Researcher: The target is a HutD-family protein from Alphaproteobacteria: MKILRAADYQWMAWKNGGGETAEILAFPPGASMDDFDWRISMADVASDGPFSLFPGIDRTLTFLSGDGVALDIEGQGRVVLAPSSPPLAFPGDVPVTASLTGGPVRDLNVMTRRGRYSHRVLPIEVEGHCELPIGSDIAFLFCRNGEVSVGDARLGALDAVMTRRGLLDLSGTASLCLVLLRNE

The starting minibinder is: MKERILIIRAEDIPAELKDSVVSIHIYTKDGKGKVKFPVKKEDFPEFRKEMIETLRSMGREPDVEEEN

In silico complex, binder last:
């Protein structure tokens, strides 16, 4: 089990100045934006504008904080990502334009290379002590808010753990994102 | 130990989605903790199979209860 701490994330400003991104983890280690198999990141979107295109990539965005953002997605139309929105999956190689509803938005971004990996992002609510079966090859458990112990590791907001197939021992009260990754 | 999986329509699912989504609840044997997450109805058979297989691989026999 690999623990990823919010305090260790390195935030990098976009070239256009419209936001920042923090990479949480990517595979293979040291992969570029052109050759990763999968990548998990957070973004602070501070301005309207088009998304970068990622050929051959599927992505899912999950709202974390802010007032909301409307996404105009070619082939899907206009979708609003806001506090109660489910995770939004779309192809990373279609044009998307973002329009902020108000102030900046923070989201969780999961990307996988089509044909090598697939992913699913599930919002999870944990209360008390429970066991969560993980059937995927790799899983991330990302803490949105609250606190949760995963085995001996205690997670606060924006902390994560990477784990493999098996049973997760969870204890606490938290809203989480479960990211399931499958090798294809 | 048996793991109870309860499938219900979640109250917090938007009305336009309630016929296409189910909520999976996983409880410990003491019934005091749970994990709740929504899945699309079309995806549920695969999720159900995967969860059961994972539990059995750990020597657990799940006790599955379904609600419509």
């Amino acid at each position: 089990m690999k623990i990823l701490r919010a305090a260790d994330y390195q935030w990098m400003a976009w070239k256009n100045g419209g936001g920042e991104t923090a990479e949480i983890l990517a595979f293979p280690p040291g992969a570029s934006m052109d050759d990763f198999d999968w990548r998990i990141s957070m973004a602070d979107v501070a301005s309207d504008g088009p998304f970068s295109l990622f050929p051959g990539i599927d992505r899912t965005l999950t709202f974390l904080s802010g007032d909301g953002v409307a996404l105009d997605i070619e082939g899907q139309g206009r979708v609003v990502l806001a506090p109660s929105s489910p995770p939004l999956a779309f192809p990373g190689d279609v044009p998307v334009t973002a329009s902020l509803t108000g102030g900046p938005v923070r989201d969780l971004n999961v990307m996988t290379r089509r044909g090598r990996y697939s992913h699913r992002v599930l919002p999870i609510e944990v209360e008390g002590h429970c066991e969560l079966p993980i059937g995927s090859d790799i899983a991330f458990l990302f803490c949105r808010n609250g606190e949760v112990s995963v085995g001996d590791a205690r997670l606060g907001a924006l902390d994560a753990v990477m784990t493999r197939r098996g049973l997760l021992d969870l204890s606490g009260t938290a809203s989480l994102c479960l990211v399931l990754l499958r090798n294809e | 130990m048996k793991e109870r999986i309860l499938i219900i329509r979640a109250e917090d699912i938007p009305a336009e989605l309630k016929d296409s989504v189910v909520s999976i609840h996983i409880y410990t044997k003491d019934g005091k903790g749970k994990v709740k997450f929504p899945v699309k109805k079309e995806d549920f058979p695969e999720f159900r199979k995967e969860m059961i297989e994972t539990l059995r691989s750990m020597g657990r026999e799940p006790d599955v209860e379904e609600e419509n």

Modeller: All structures and binding changes here are computed predictions, not laboratory measurements.

Researcher: What does M58Y do in the binder's helix?

Modeller: M58 rests against target G166 and L167. The mutation is a predicted gain and enters the working design. Tyrosine keeps both contacts, while binder R4 gains a salt bridge to target E131 and binder V39 meets target L122, so the benefit may be indirect.

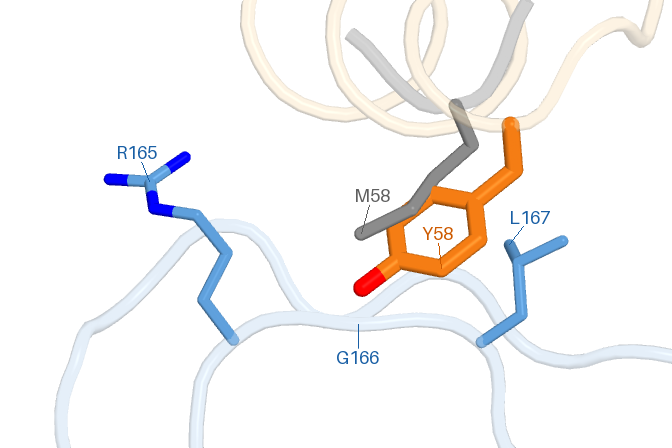
M58Y beside target R165, G166 and L167, with the old side chain gray, the new one orange and target residues blue. The close-ups each come from a single predicted structure, whose polar contacts are dashed; the discussion ignores those that don't recur across predictions.

Researcher: And Y58R, replacing the ring that lies on target G166 and L167?

Modeller: It is predicted to be neutral, so tyrosine stays. Arginine touches L167 and hydrogen-bonds to the backbone of target R165, perhaps offsetting the loss of those binder R4 and V39 contacts.

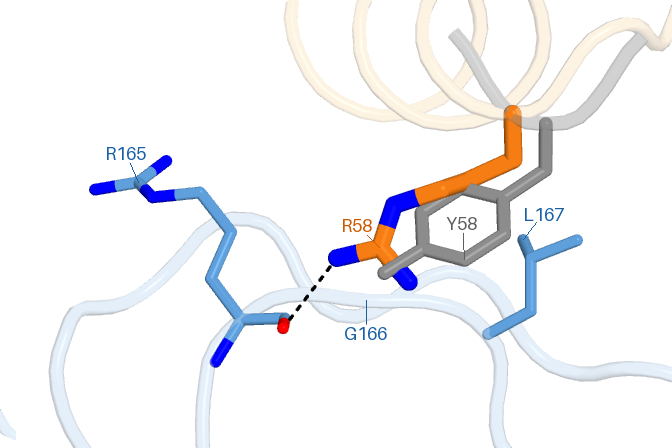
Y58R beside target R165, G166 and L167.

Researcher: What about V22E in the binder's second strand?

Modeller: V22 has no lasting target contact. The mutant comes out behind in the prediction and is dropped. Glutamate finds no partner either, and binder F37 and V39 leave target L122. Replacing a strand-favoring valine with a charge may disturb the fold.

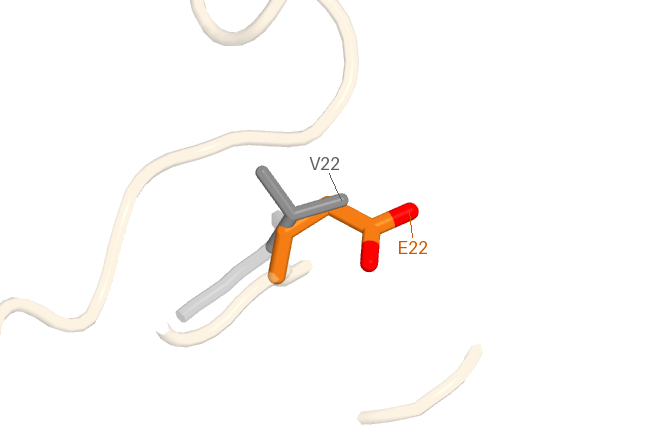
V22E, with no target residue near enough to draw.

Researcher: Suppose the third strand takes V35M and V39Y.

Modeller: Binder V35 sits against target V126 and C130, and binder V39 against target L122. The pair is expected to hurt, so both valines stay. The mutant cannot be placed reliably on the target; either larger side chain might crowd the interface.

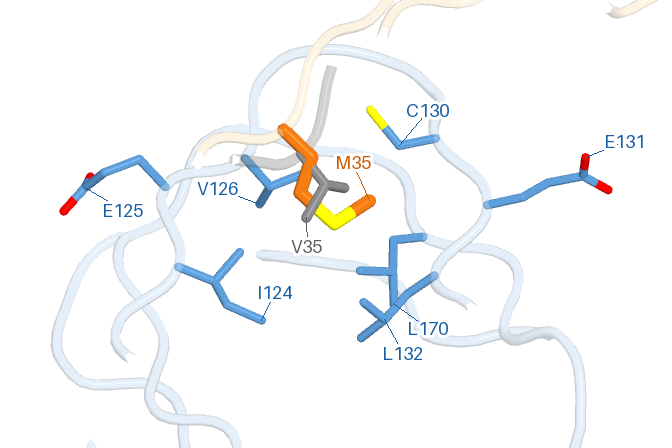
V35M among target I124, V126, C130 and L132.

Researcher: How does P38Y fare on that strand?

Modeller: P38 leans on target P123. The calculation favors tyrosine, which is kept. It touches target P123 and E125 and forms a backbone hydrogen bond with P123. Proline lacks a backbone NH, so removing it plausibly improves pairing with the target's strand.

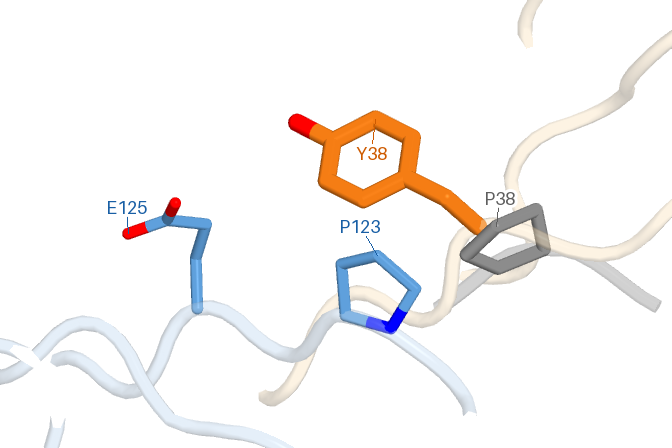
P38Y beside target P123 and E125.

Researcher: What of L17Q, Y38N and T54Q together?

Modeller: Binder loop residue L17 touches target P86, Y38 has the contacts just described, and helix residue T54 meets target P133 and G135. Predicted binding is about unchanged, and none is adopted. Binder Q17 and N38 only graze the target and Q54 keeps just G135, but binder Y58 gains contacts with target P133 and I134, possibly compensating.

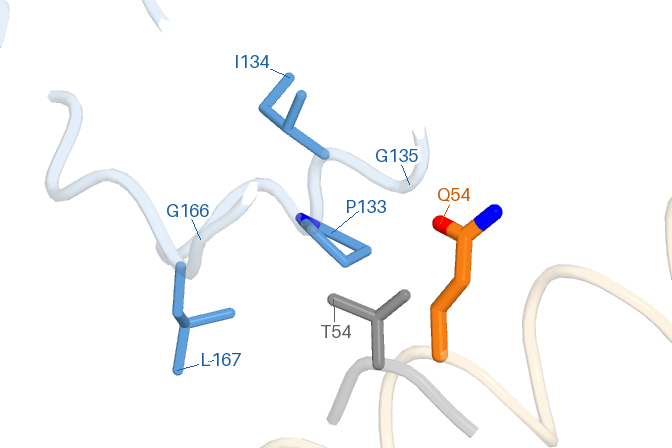
T54Q near target P133, I134 and G135.

Researcher: And L6E with T28S?

Modeller: Binder L6, in the first strand, has no stable target partner; loop residue T28 touches target C130. This is a predicted gain, and both join the working design. Serine retains C130, which binder I26 now also reaches, while E6 stays off the target and binder Y38 loses its backbone bond. These contacts do not clearly explain the gain.

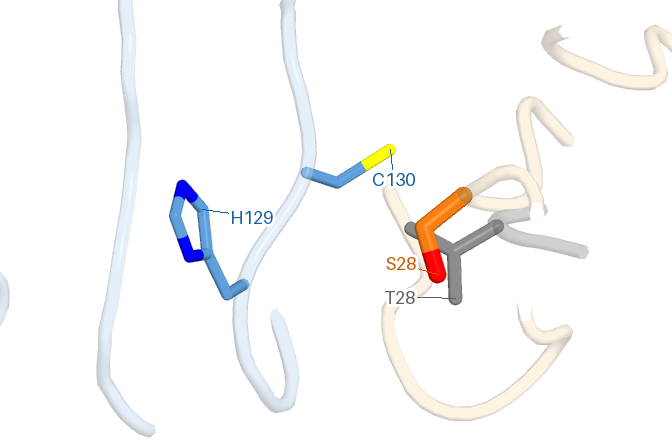
T28S beside target H129 and C130.

Researcher: What happens with G33N, K34I and T54I?

Modeller: Binder G33 skims target residues 127–130, K34 pairs its backbone with target E127, and T54 lies on target P133 and G166. The predicted loss is large, and the mutant is discarded. Binder I54 spreads over more target surface, but I34 loses the backbone bond and meets target H129 and C130. Disrupted strand pairing or the missing flexible glycine may be responsible.

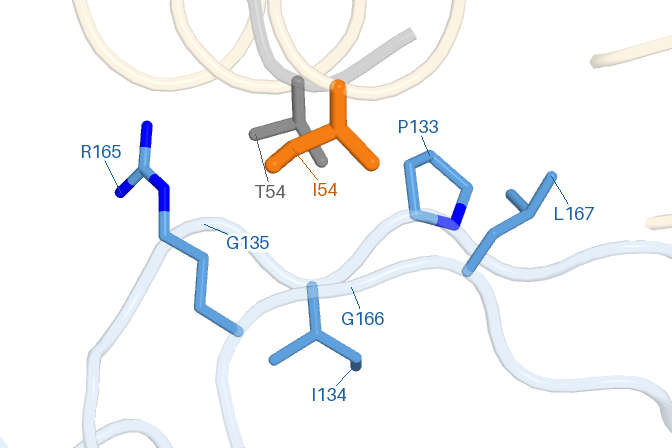
T54I among target P133, G135, R165 and L167.

Researcher: How about G33F plus V39E?

Modeller: Binder G33 lies by the target's G128 turn, and V39 covers target L122. The calculation strongly disfavors the pair, which is set aside. No dependable binding arrangement emerges. A ring may not fit at the turn, or a charge may suit the leucine poorly.

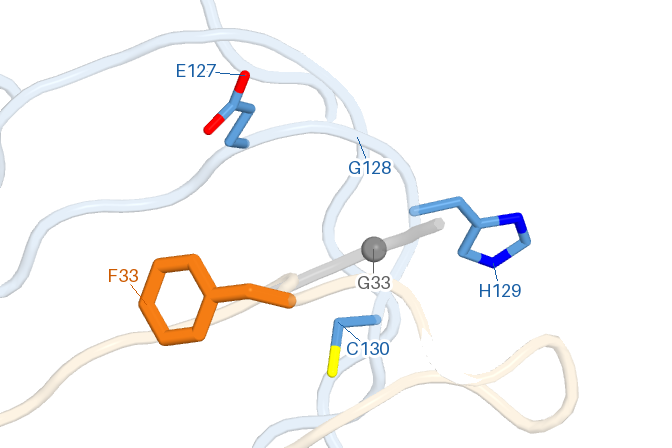
G33F, overlaid on the earlier design's pose, near target E127, G128, H129 and C130.

Researcher: What does Y38F do?

Modeller: In the working design, Y38 only brushes target L122 and P123. The swap is predicted to be neutral, so tyrosine remains. Phenylalanine contacts target P123 and E125 and restores the backbone bond, suggesting that neither the hydroxyl nor that bond alone is decisive.

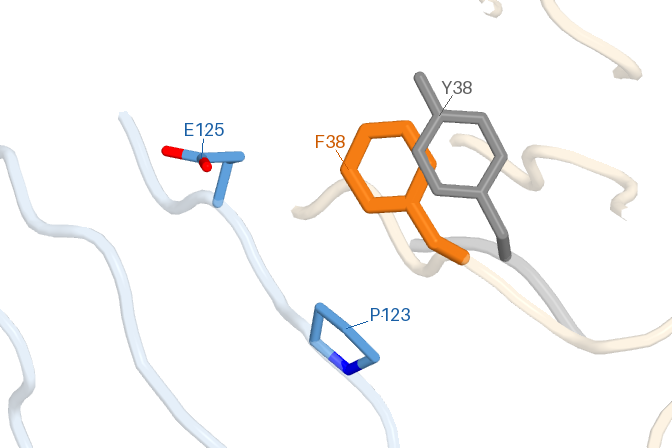
Y38F beside target P123 and E125.

Researcher: And S23L, M51L and Y58L?

Modeller: Binder S23 makes no steady target contact; on the helix, M51 touches target P133, and Y58 target G166 and L167. The mutant comes out ahead in the prediction, and all three carry forward. Binder L58 adds P133 to its partners, L51 nearly leaves it, and L23 stays off the target. Leucine at 58 may fit this nonpolar patch well, though its share cannot be separated.

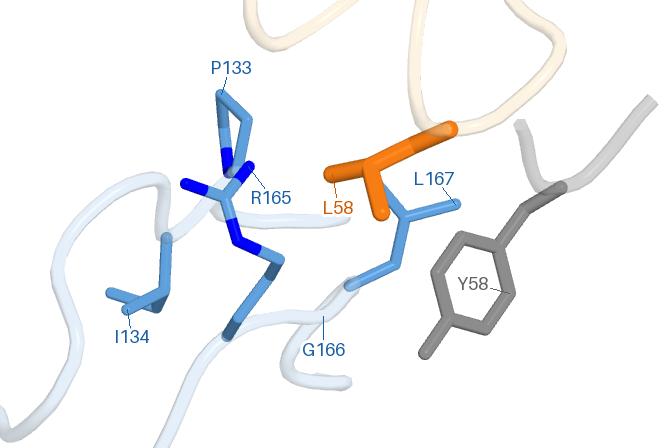
Y58L near target P133, G166 and L167.

Researcher: What about G33H, F37Y and D43W?

Modeller: Binder G33 skirts the target's turn, F37 nestles against target L122, I124 and L132, and D43 grazes target R120. The set is predicted to be deleterious and is not kept. Binder H33 and W43 add contacts, but Y37 loses L122 and binder K40 lets go of target P86 and P87. A hydroxyl among nonpolar residues, or losing the glycine, could be the cost.

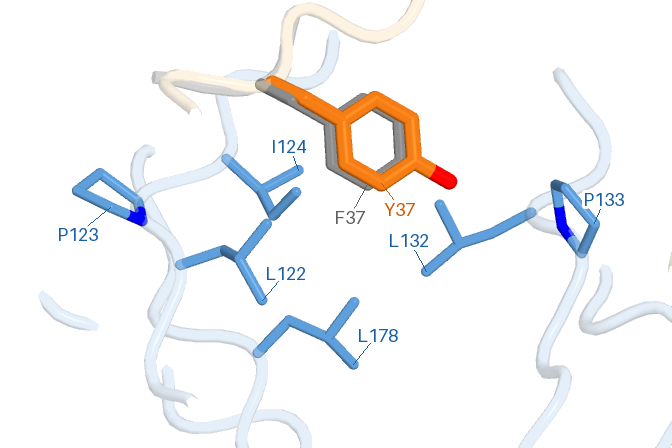
F37Y among target L122, I124 and L132.

Researcher: Suppose the helix takes D43Y, E46Y and T54Q.

Modeller: Binder D43 and E46 lightly touch target R120, while T54 meets target P133 and G135. This is a predicted loss, so the working design stands. Binder Y43 and Q54 gain contacts, Y46 holds none, and binder E50 loses its salt bridge to R120. Removing two acids near that arginine may outweigh the added packing.

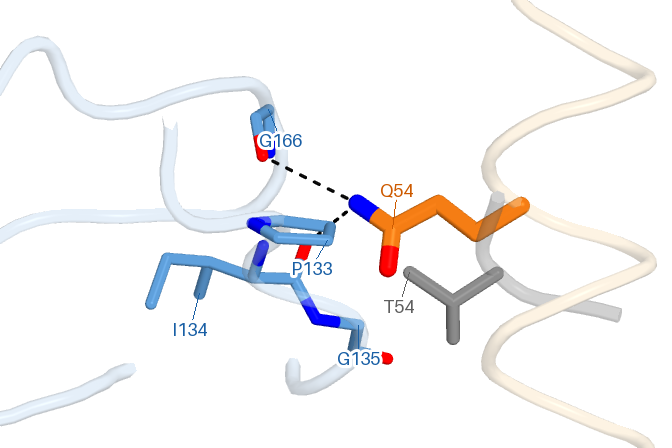
T54Q beside target P133, I134, G135 and G166.

Researcher: How does K34H fare?

Modeller: K34 lies against target E127, their backbones hydrogen-bonded. Predicted binding hardly moves, and lysine stays. Histidine preserves both interactions, suggesting that the backbone matters more here than the charge.

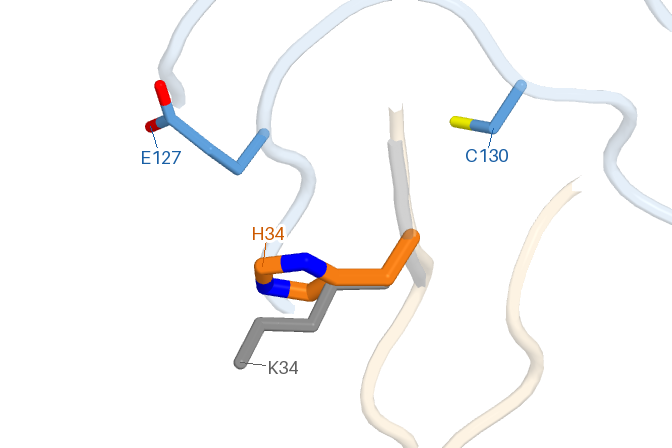
K34H near target E127 and C130.

Researcher: And I26V, K36G and E46R?

Modeller: Binder I26 touches target P133, K36 makes a backbone bond and a salt bridge with target E125, and E46 brushes target R120. The prediction is about level, and none is retained. Binder V26 loses its contact and R46 puts like charges together, but G36 keeps the backbone bond. A new salt bridge from binder K34 to target E127 may compensate.

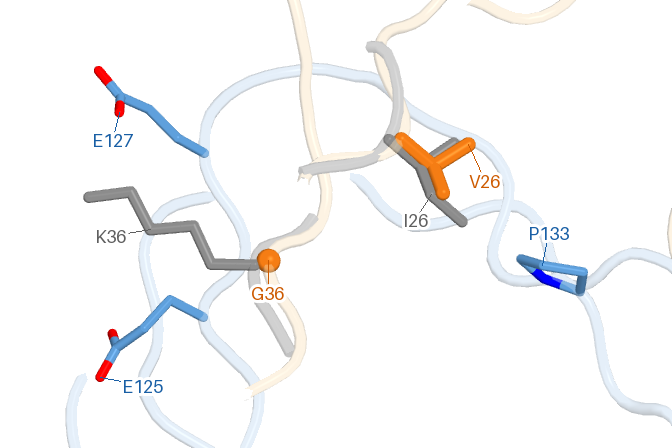
K36G and I26V with target E125, E127 and P133.

Researcher: What do I5V, A10S and V64I do?

Modeller: These binder positions, in the first strand, a loop and the fourth strand, have no persistent target contacts. The mutations are expected to help and are kept. The new residues also stay off the target, so contacts do not explain the gain; an effect on the binder's fold is possible.

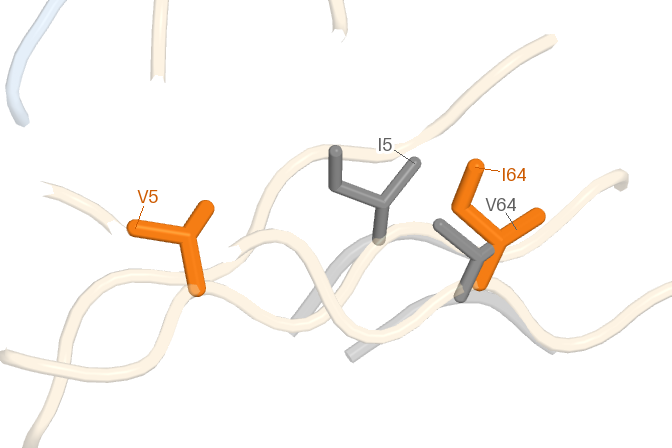
I5V and V64I, with the old binder overlaid on the new pose and no target residue near enough to draw.

Researcher: Which design is best overall?

Modeller: That one, predicted to bind far better than the start. It carries I5V, L6E, A10S, S23L, T28S, P38Y, M51L, M58L and V64I: MKERVEIIRSEDIPAELKDSVVLIHIYSKDGKGKVKFYVKKEDFPEFRKELIETLRSLGREPDIEEEN

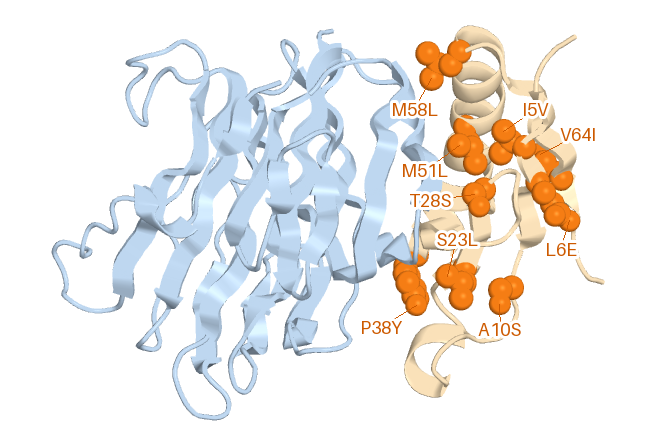
The final complex, with the target pale blue, the binder pale orange and side chains that differ from the start as orange spheres.

Researcher: What does this target want from a binder?

Modeller: The predictions favor a strand whose positions 34, 36 and 38 pair backbones with target E127, E125 and P123. Their side chains allow some variety, though proline at 38 is disfavored relative to tyrosine. Nonpolar binder V35, F37 and V39 cover target L122, I124, C130 and L132. On the binder's helix, T54, L55 and L58 gather around target P133, and acidic E50 meets target R120 and R182, while basic binder R60 pairs with target E131.

The calculation disfavors a glutamate at binder position 22. It also disfavors mutants that replace G33, enlarge V35, put bulk or charge at 39, add a hydroxyl at 37 or trade D43 for an aromatic, although those mutations come only in combinations. Extra contacts alone do not ensure a predicted gain, and positions away from the interface matter too.